The starting design is an antibody Fv modelled against the saposin B-type domain of horse NK-lysin, an antimicrobial peptide.

Target: QGIACWSCRKILQKLEDLVGEQPNEATINEAASRVCRNLGLLRGACKKIMRTCLRLISRDILAGKKPQEVCVDIKLCKHKA

Starting design: VH: QVQLQESGPGLVKPSETLSLTCTVSGFSVSSRNSHWVRQAPGKGLEWLGVIYIDGTPTYNTPFTSRLTISVDTSKNQFSLKLSSVTAADTAVYYCARQILHYFLHWGQGTLVTVSS VL: EIVLTQSPDFQSVTPKEKVTITCRASQSVDKYLHWYQQKPDQSPKLLIKHVSKLQSGIPSRFSGSGSGTDFTLTINSLEAEDAATYYCQQHEDNIITFGQGTKLEIK

Folding the sequences together gives this model.
Amino acid sequence: QGIACWSCRKILQKLEDLVGEQPNEATINEAASRVCRNLGLLRGACKKIMRTCLRLISRDILAGKKPQEVCVDIKLCKHKA
Amino acid sequence: QVQLQESGPGLVKPSETLSLTCTVSGFSVSSRNSHWVRQAPGKGLEWLGVIYIDGTPTYNTPFTSRLTISVDTSKNQFSLKLSSVTAADTAVYYCARQILHYFLHWGQGTLVTVSS
Amino acid sequence: EIVLTQSPDFQSVTPKEKVTITCRASQSVDKYLHWYQQKPDQSPKLLIKHVSKLQSGIPSRFSGSGSGTDFTLTINSLEAEDAATYYCQQHEDNIITFGQGTKLEIK
Repeated sequence: QGIACWSCRKILQKLEDLVGEQPNEATINEAASRVCRNLGLLRGACKKIMRTCLRLISRDILAGKKPQEVCVDIKLCKHKA
Repeated sequence: QVQLQESGPGLVKPSETLSLTCTVSGFSVSSRNSHWVRQAPGKGLEWLGVIYIDGTPTYNTPFTSRLTISVDTSKNQFSLKLSSVTAADTAVYYCARQILHYFLHWGQGTLVTVSS
Repeated sequence: EIVLTQSPDFQSVTPKEKVTITCRASQSVDKYLHWYQQKPDQSPKLLIKHVSKLQSGIPSRFSGSGSGTDFTLTINSLEAEDAATYYCQQHEDNIITFGQGTKLEIK
């Protein structure tokens, strides 16, 4: 797994932390509006991911997928062997 | 607020099928993944399996041949069937609702005793 | 299968003492390690999620730490009501596992 995969996983881990204890469409959208703050070099990638993939990310978070699995679905990570 | 409640027979004869239902209230059963966990008297927690929101089940390895987990969205319920039971299957059975990657909501548990 | 091994299995403790319970995973579980409290005849209750995030409504005397394979639950000033069995749980793998449990009793 490359730098794109690692970056995606870190961004989604932060997103889950911001979503809190009641994940739903509204709380995920709110968390997405804040997730890219203070990410340094990852901020650009974060904004691109949130702009282009949030609908699929939201669906996957609600389905209980972990960041690795979400990042596979948005094509930034490969399946584990 | 979310509530889960297990129901089913408390006594099951050896070799028969243990059948339990978890009724979910406060939210749709299909809004989150639903799990079964059991605990033999005096023992630890043992995860049995999950049914995902898409209706796909996954079972813990020792149970793959005997366990069926299913969902009935019209009744807001999910169910467990465990075939060919023995005394080793005597336990308190819990249903649990997954939030992100952990179990926030649990039923109160129901004791099932396997005895002749 | 990811095996979680807790230590100790049992501890007799005095109120107001600091209590430490460990959970060791047979392989990395990243941050997908959670802690539950279970009192006699009750359902498990979530205490700490994702290693160190305190669940809403849980007293601040509970804390969690660790990473990878080694994790710790700490009770900084034990209350009598904390007598219970504690379990760690991982969800790094699709097959979920629990530790064997650590029972705390009041001396």

All structures and outcomes here are computed predictions, and none has been tested experimentally. Numbering is sequential along each chain; binder residues are marked VH or VL, and unmarked residues belong to the target.

In CDR-H3, VH Ile99 and VH Leu100 rest on Pro23, while VH His101 hydrogen-bonds to Glu16 and lies against Lys66. VH Arg32 bonds to the backbone of Pro23, and VH Asn33 and VH Ile53 meet Ala63. VL Tyr32 and VL His91 contact Lys66, and salt bridges join VL Lys49 to Glu21 and VL Glu92 to Lys80. Each trial is built on and compared with the parent, the best design so far.

## Trial 1: VL 53 and 94

With arginine in place of VL Lys53 and serine in place of VL Asn94, the design ranks worse. The lysine only leaned on Asp17, whereas arginine adds a salt bridge and a bond to its backbone. The serine loses a faint contact with Glu69, and VL His91 loses its backbone bond to Lys66, which may offset those gains.

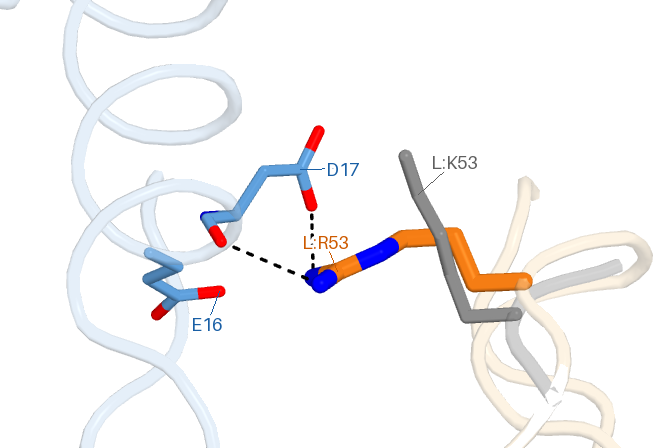
Arginine (orange) in place of VL Lys53 (gray), with target Glu16 and Asp17 (blue). These views use one predicted model apiece and draw its polar contacts as dashes; the text goes by what most predictions agree on, which may be fewer bonds.

## Trial 2: VH 32, VL 56 and 91

Tryptophan in place of VH Arg32, asparagine in place of VL Ser56 and glutamine in place of VL His91 come out far behind in the prediction. Tryptophan covers Pro23 and Leu62 but drops arginine's hydrogen bond. Asparagine adds contact with Glu21, and glutamine keeps the backbone bond to Lys66. These contacts do not explain so large a fall.

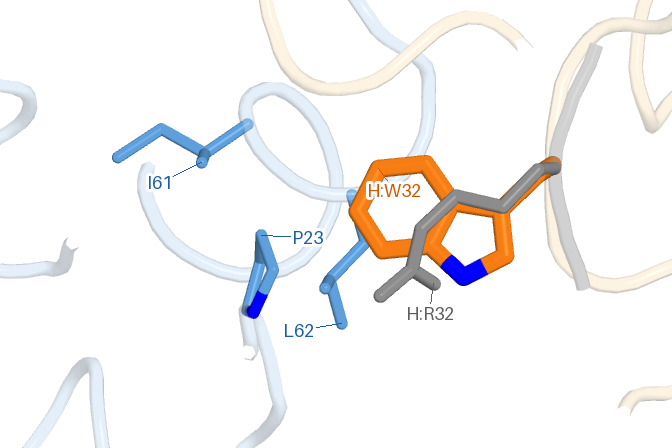
Tryptophan in place of VH Arg32, with target Pro23, Ile61 and Leu62.

## Trial 3: VH 100, VL 92

With tyrosine in place of both VH Leu100 and VL Glu92, the modelled interface deteriorates sharply. VH Tyr100 reaches beyond Pro23 to Glu16, Gly20 and Ile61, while VH His101 lets go of Glu16, suggesting that the ring crowds its neighbour. The Lys80 salt bridge also disappears.

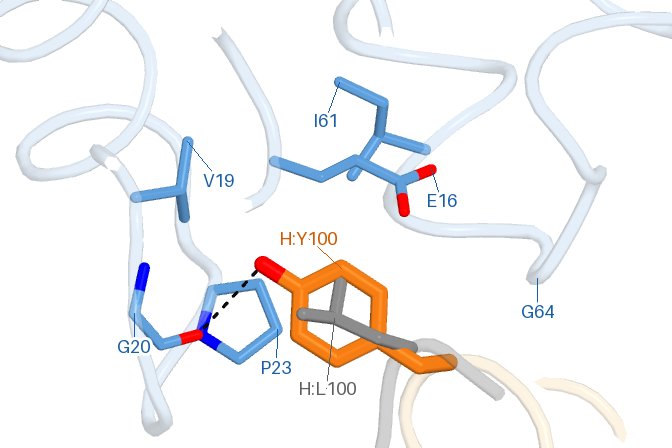
Tyrosine in place of VH Leu100, with target Glu16, Gly20, Pro23 and Ile61.

## Trial 4: VH 100, VL 53

A variant with tryptophan in place of VH Leu100 and tyrosine in place of VL Lys53 underperforms in silico. Tryptophan spreads over Glu16, Val19, Pro23 and Ile61, and VH His101 again loses Glu16, supporting the crowding explanation. The tyrosine gives up Asp17, so either swap could contribute.

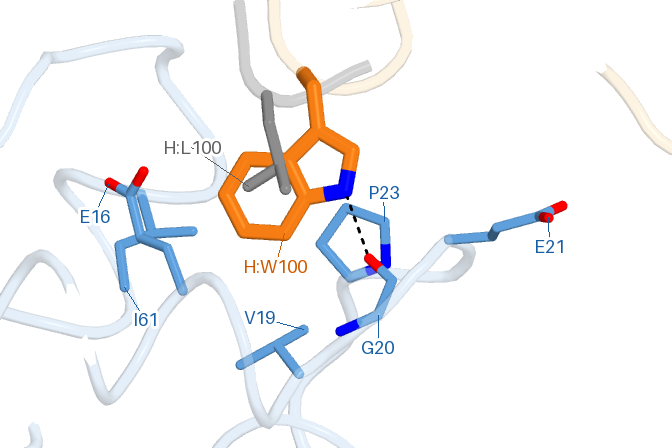
Tryptophan in place of VH Leu100, with target Glu16, Val19, Pro23 and Ile61.

## Trial 5: VH 53, VL 31 and 55

Phenylalanine goes in place of VH Ile53, glycine in place of VL Lys31 and histidine in place of VL Gln55, and the result is expected to be a weaker binder. Phenylalanine meets Ala63 as isoleucine did, histidine gains a bond to Glu21, and VL 31 stays off the target. The cost may lie in a more flexible CDR-L1 or the lost bond between VL His91 and Lys66.

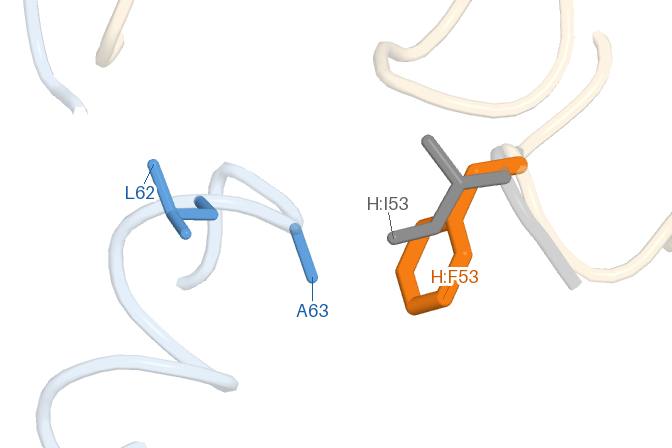
Phenylalanine in place of VH Ile53, with target Leu62 and Ala63.

## Trial 6: VL 50, 54 and 91

Asparagine in place of both VL His50 and VL Leu54, with tyrosine in place of VL His91, ranks far worse. The asparagines replace residues that only grazed the target. Tyrosine adds packing against Lys66, but VH His101 no longer lies against Glu16, nor VL Tyr32 against Pro67. The larger ring may be displacing its neighbours.

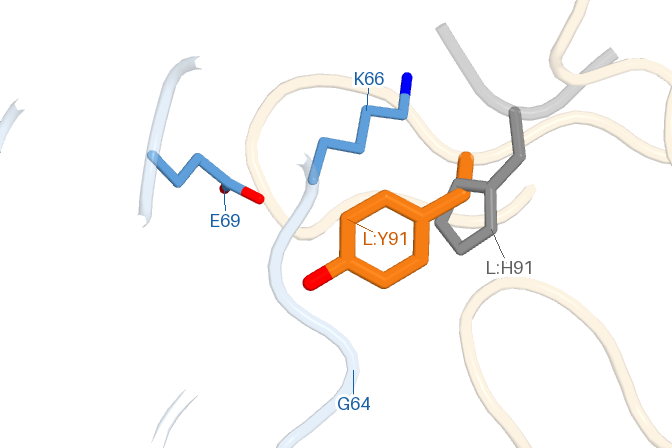
Tyrosine in place of VL His91, with target Gly64, Lys66 and Glu69.

## Trial 7: VH 32 and 99, VL 49

With leucine in place of both VH Arg32 and VL Lys49, and lysine in place of VH Ile99, the design underperforms badly in silico. It cannot be placed reliably on the target. Plausible causes include removing the charge that paired with Glu21 and introducing one beside nonpolar Pro23.

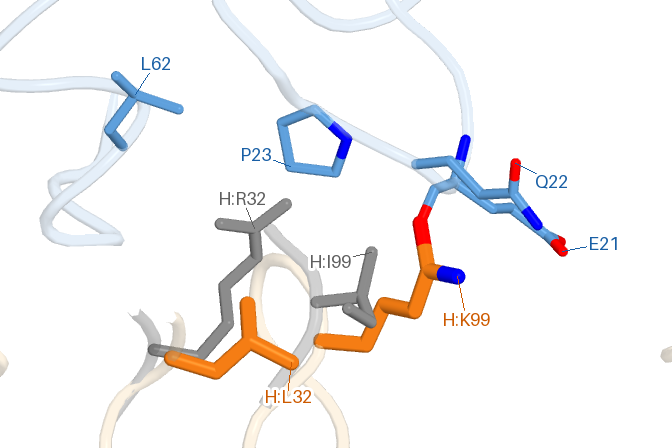
Lysine in place of VH Ile99 and leucine in place of VH Arg32, with target Glu21, Pro23 and Leu62.

## Trial 8: VH 33 and 101, VL 56

Isoleucine in place of VH Asn33, valine in place of VH His101 and arginine in place of VL Ser56 leave the design far behind in the prediction. Its position is too uncertain to read contacts. Neither nonpolar side chain can supply the former hydrogen bonds to Ala63 and Glu16, which may explain the drop.

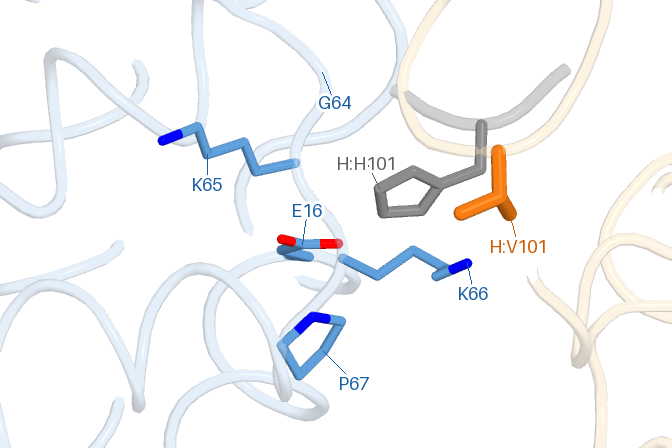
Valine in place of VH His101, with target Glu16, Gly64 and Lys66.

## Trial 9: VH 103, VL 94

Leucine in place of VH Phe103 and serine in place of VL Asn94 leave the ranking about level, and the parent stays. Neither position holds the target firmly, before or after. The serine's apparent harmlessness points toward arginine as the liability in trial 1.

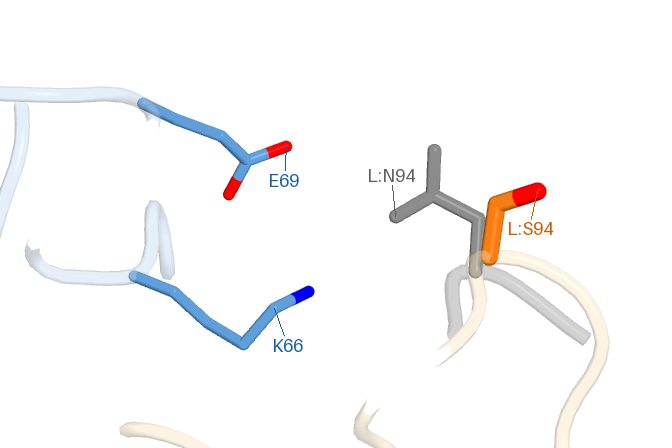
Serine in place of VL Asn94, with target Lys66 and Glu69.

## Trial 10: VH 34 and 99

With leucine in place of VH Ser34 and valine in place of VH Ile99, the modelled interface improves, and both swaps enter the parent. The smaller valine still rests on Pro23, while VH 34 makes no lasting contact either way. Leucine might support the loops from within, but the contacts do not explain the gain.

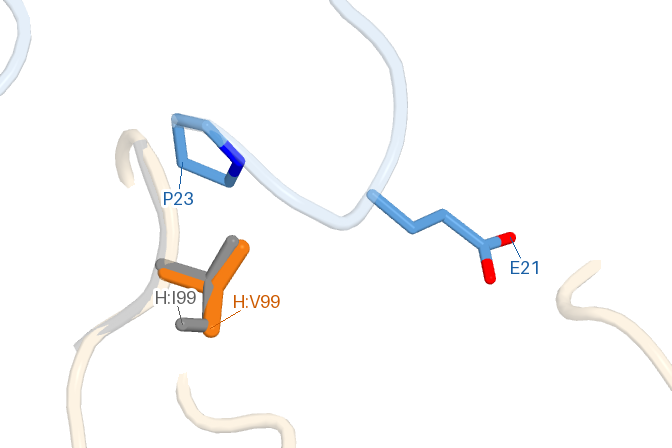
Valine in place of VH Ile99, with target Glu21 and Pro23.

## Trial 11: VL 31, 51 and 92

Isoleucine in place of both VL Lys31 and VL Val51, with tyrosine in place of VL Glu92, outperforms the parent in silico. All three carry forward. A hydrogen bond replaces the salt bridge to Lys80, and VH Leu100 gains contact with Glu16. Neither isoleucine steadily engages the target here, and no swap can be singled out.

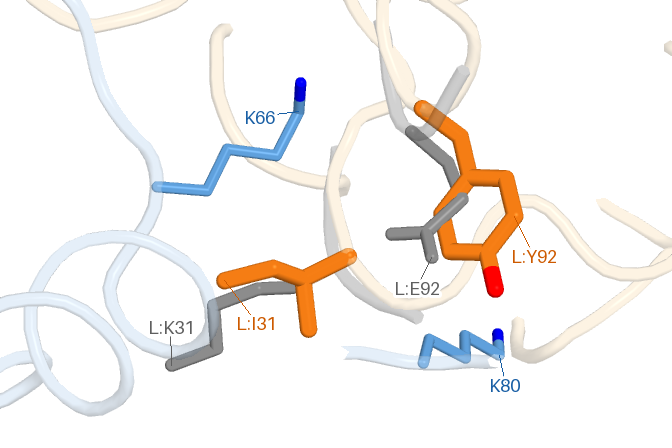
Tyrosine in place of VL Glu92 and isoleucine in place of VL Lys31, with target Lys66 and Lys80.

## Trial 12: VH 32, VL 53 and 96

Serine in place of VH Arg32, glutamine in place of VL Lys53 and leucine in place of VL Ile96 come out slightly ahead in the prediction and are kept. Glutamine hydrogen-bonds to Asp17, where the parent's lysine formed a salt bridge. Serine gives up the bond to Pro23, suggesting it is dispensable, and VL 96 remains out of contact.

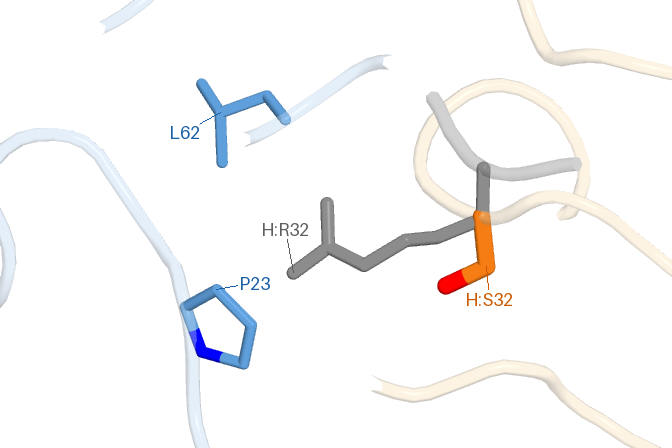
Serine in place of VH Arg32, with target Pro23 and Leu62.

## Trial 13: VH 56, VL 92 and 96

With serine in place of VH Thr56, glutamate in place of VL Tyr92 and isoleucine in place of VL Leu96, the design ranks about the same, so the parent stands. The parent's tyrosine only brushes Lys66 and Lys80, while glutamate bonds to Lys66 through its backbone. The other positions stay clear of the target. Both VL swaps restore starting residues, so the earlier gains may come from elsewhere.

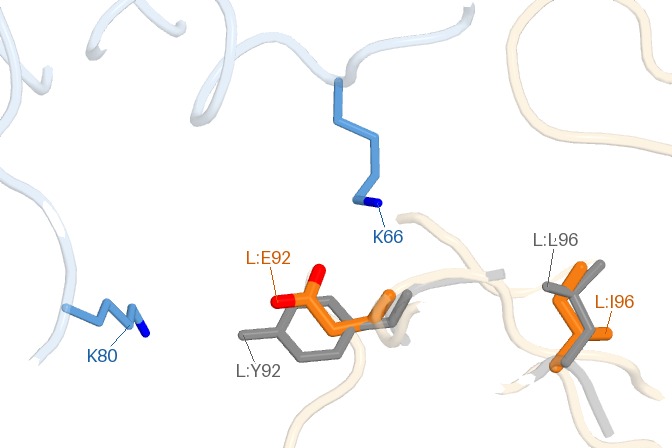
Glutamate in place of VL Tyr92 and isoleucine in place of VL Leu96, with target Lys66 and Lys80.

## Trial 14: VH 33, 100 and 101

A design with serine in place of both VH Asn33 and VH Leu100, and aspartate in place of VH His101, is expected to be a much weaker binder and is not kept. No dependable pose emerges. The short serines probably miss Ala63 and Pro23, and aspartate would be expected to repel Glu16.

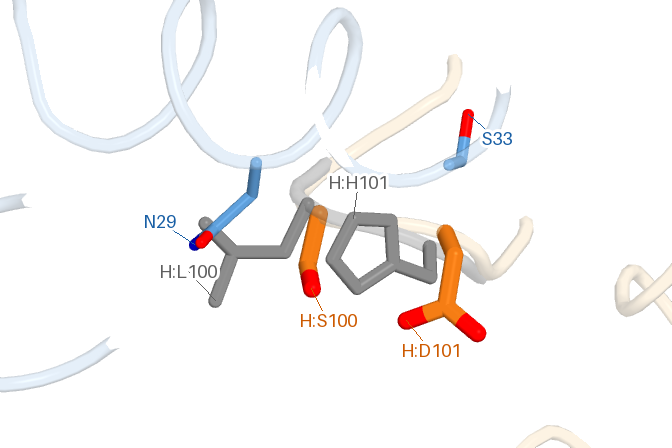
Serine in place of VH Leu100 and aspartate in place of VH His101, with the parent laid onto the new pose and target Asn29 and Ser33 drawn.

## What the predictions favor

The best design comes from trial 12 and ranks far better than the start, with a confidently predicted interface. It carries VH Ser32, VH Leu34, VH Val99, VL Ile31, VL Ile51, VL Gln53, VL Tyr92 and VL Leu96.

Final design: VH: QVQLQESGPGLVKPSETLSLTCTVSGFSVSSSNLHWVRQAPGKGLEWLGVIYIDGTPTYNTPFTSRLTISVDTSKNQFSLKLSSVTAADTAVYYCARQVLHYFLHWGQGTLVTVSS VL: EIVLTQSPDFQSVTPKEKVTITCRASQSVDIYLHWYQQKPDQSPKLLIKHISQLQSGIPSRFSGSGSGTDFTLTINSLEAEDAATYYCQQHYDNILTFGQGTKLEIK

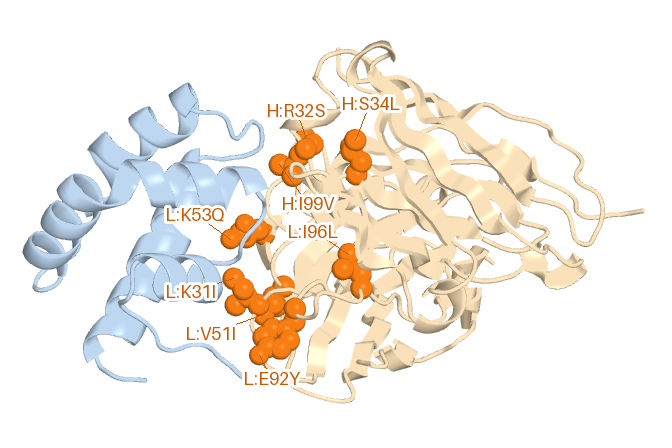
The final complex, with the target pale blue, the binder pale orange and side chains that differ from the start as orange spheres.

The predictions favor moderately sized aliphatic side chains at VH 99 and VH 100 over Pro23, and histidine at VH 101 between Glu16 and Lys66. VH Asn33 and VH Ile53 hold Ala63, VL Tyr32 and the backbone of VL His91 meet Lys66, and VL Ile31 now rests on Gln13. The acidic patch takes hydrogen-bond donors: VL Gln53 for Asp17, and VL Gln55 with positively charged VL Lys49 for Glu21, which VH Val99 and VH Leu104 also flank.

Since the swaps come in groups, each preference is an inference. The predictions disfavor variants with large rings at VH 100 or VL 91, charge at VH 99, or replacements for VH Asn33, VH His101 or VL Lys49. Extra contacts do not appear to help when they displace existing ones at Glu16 and Lys66.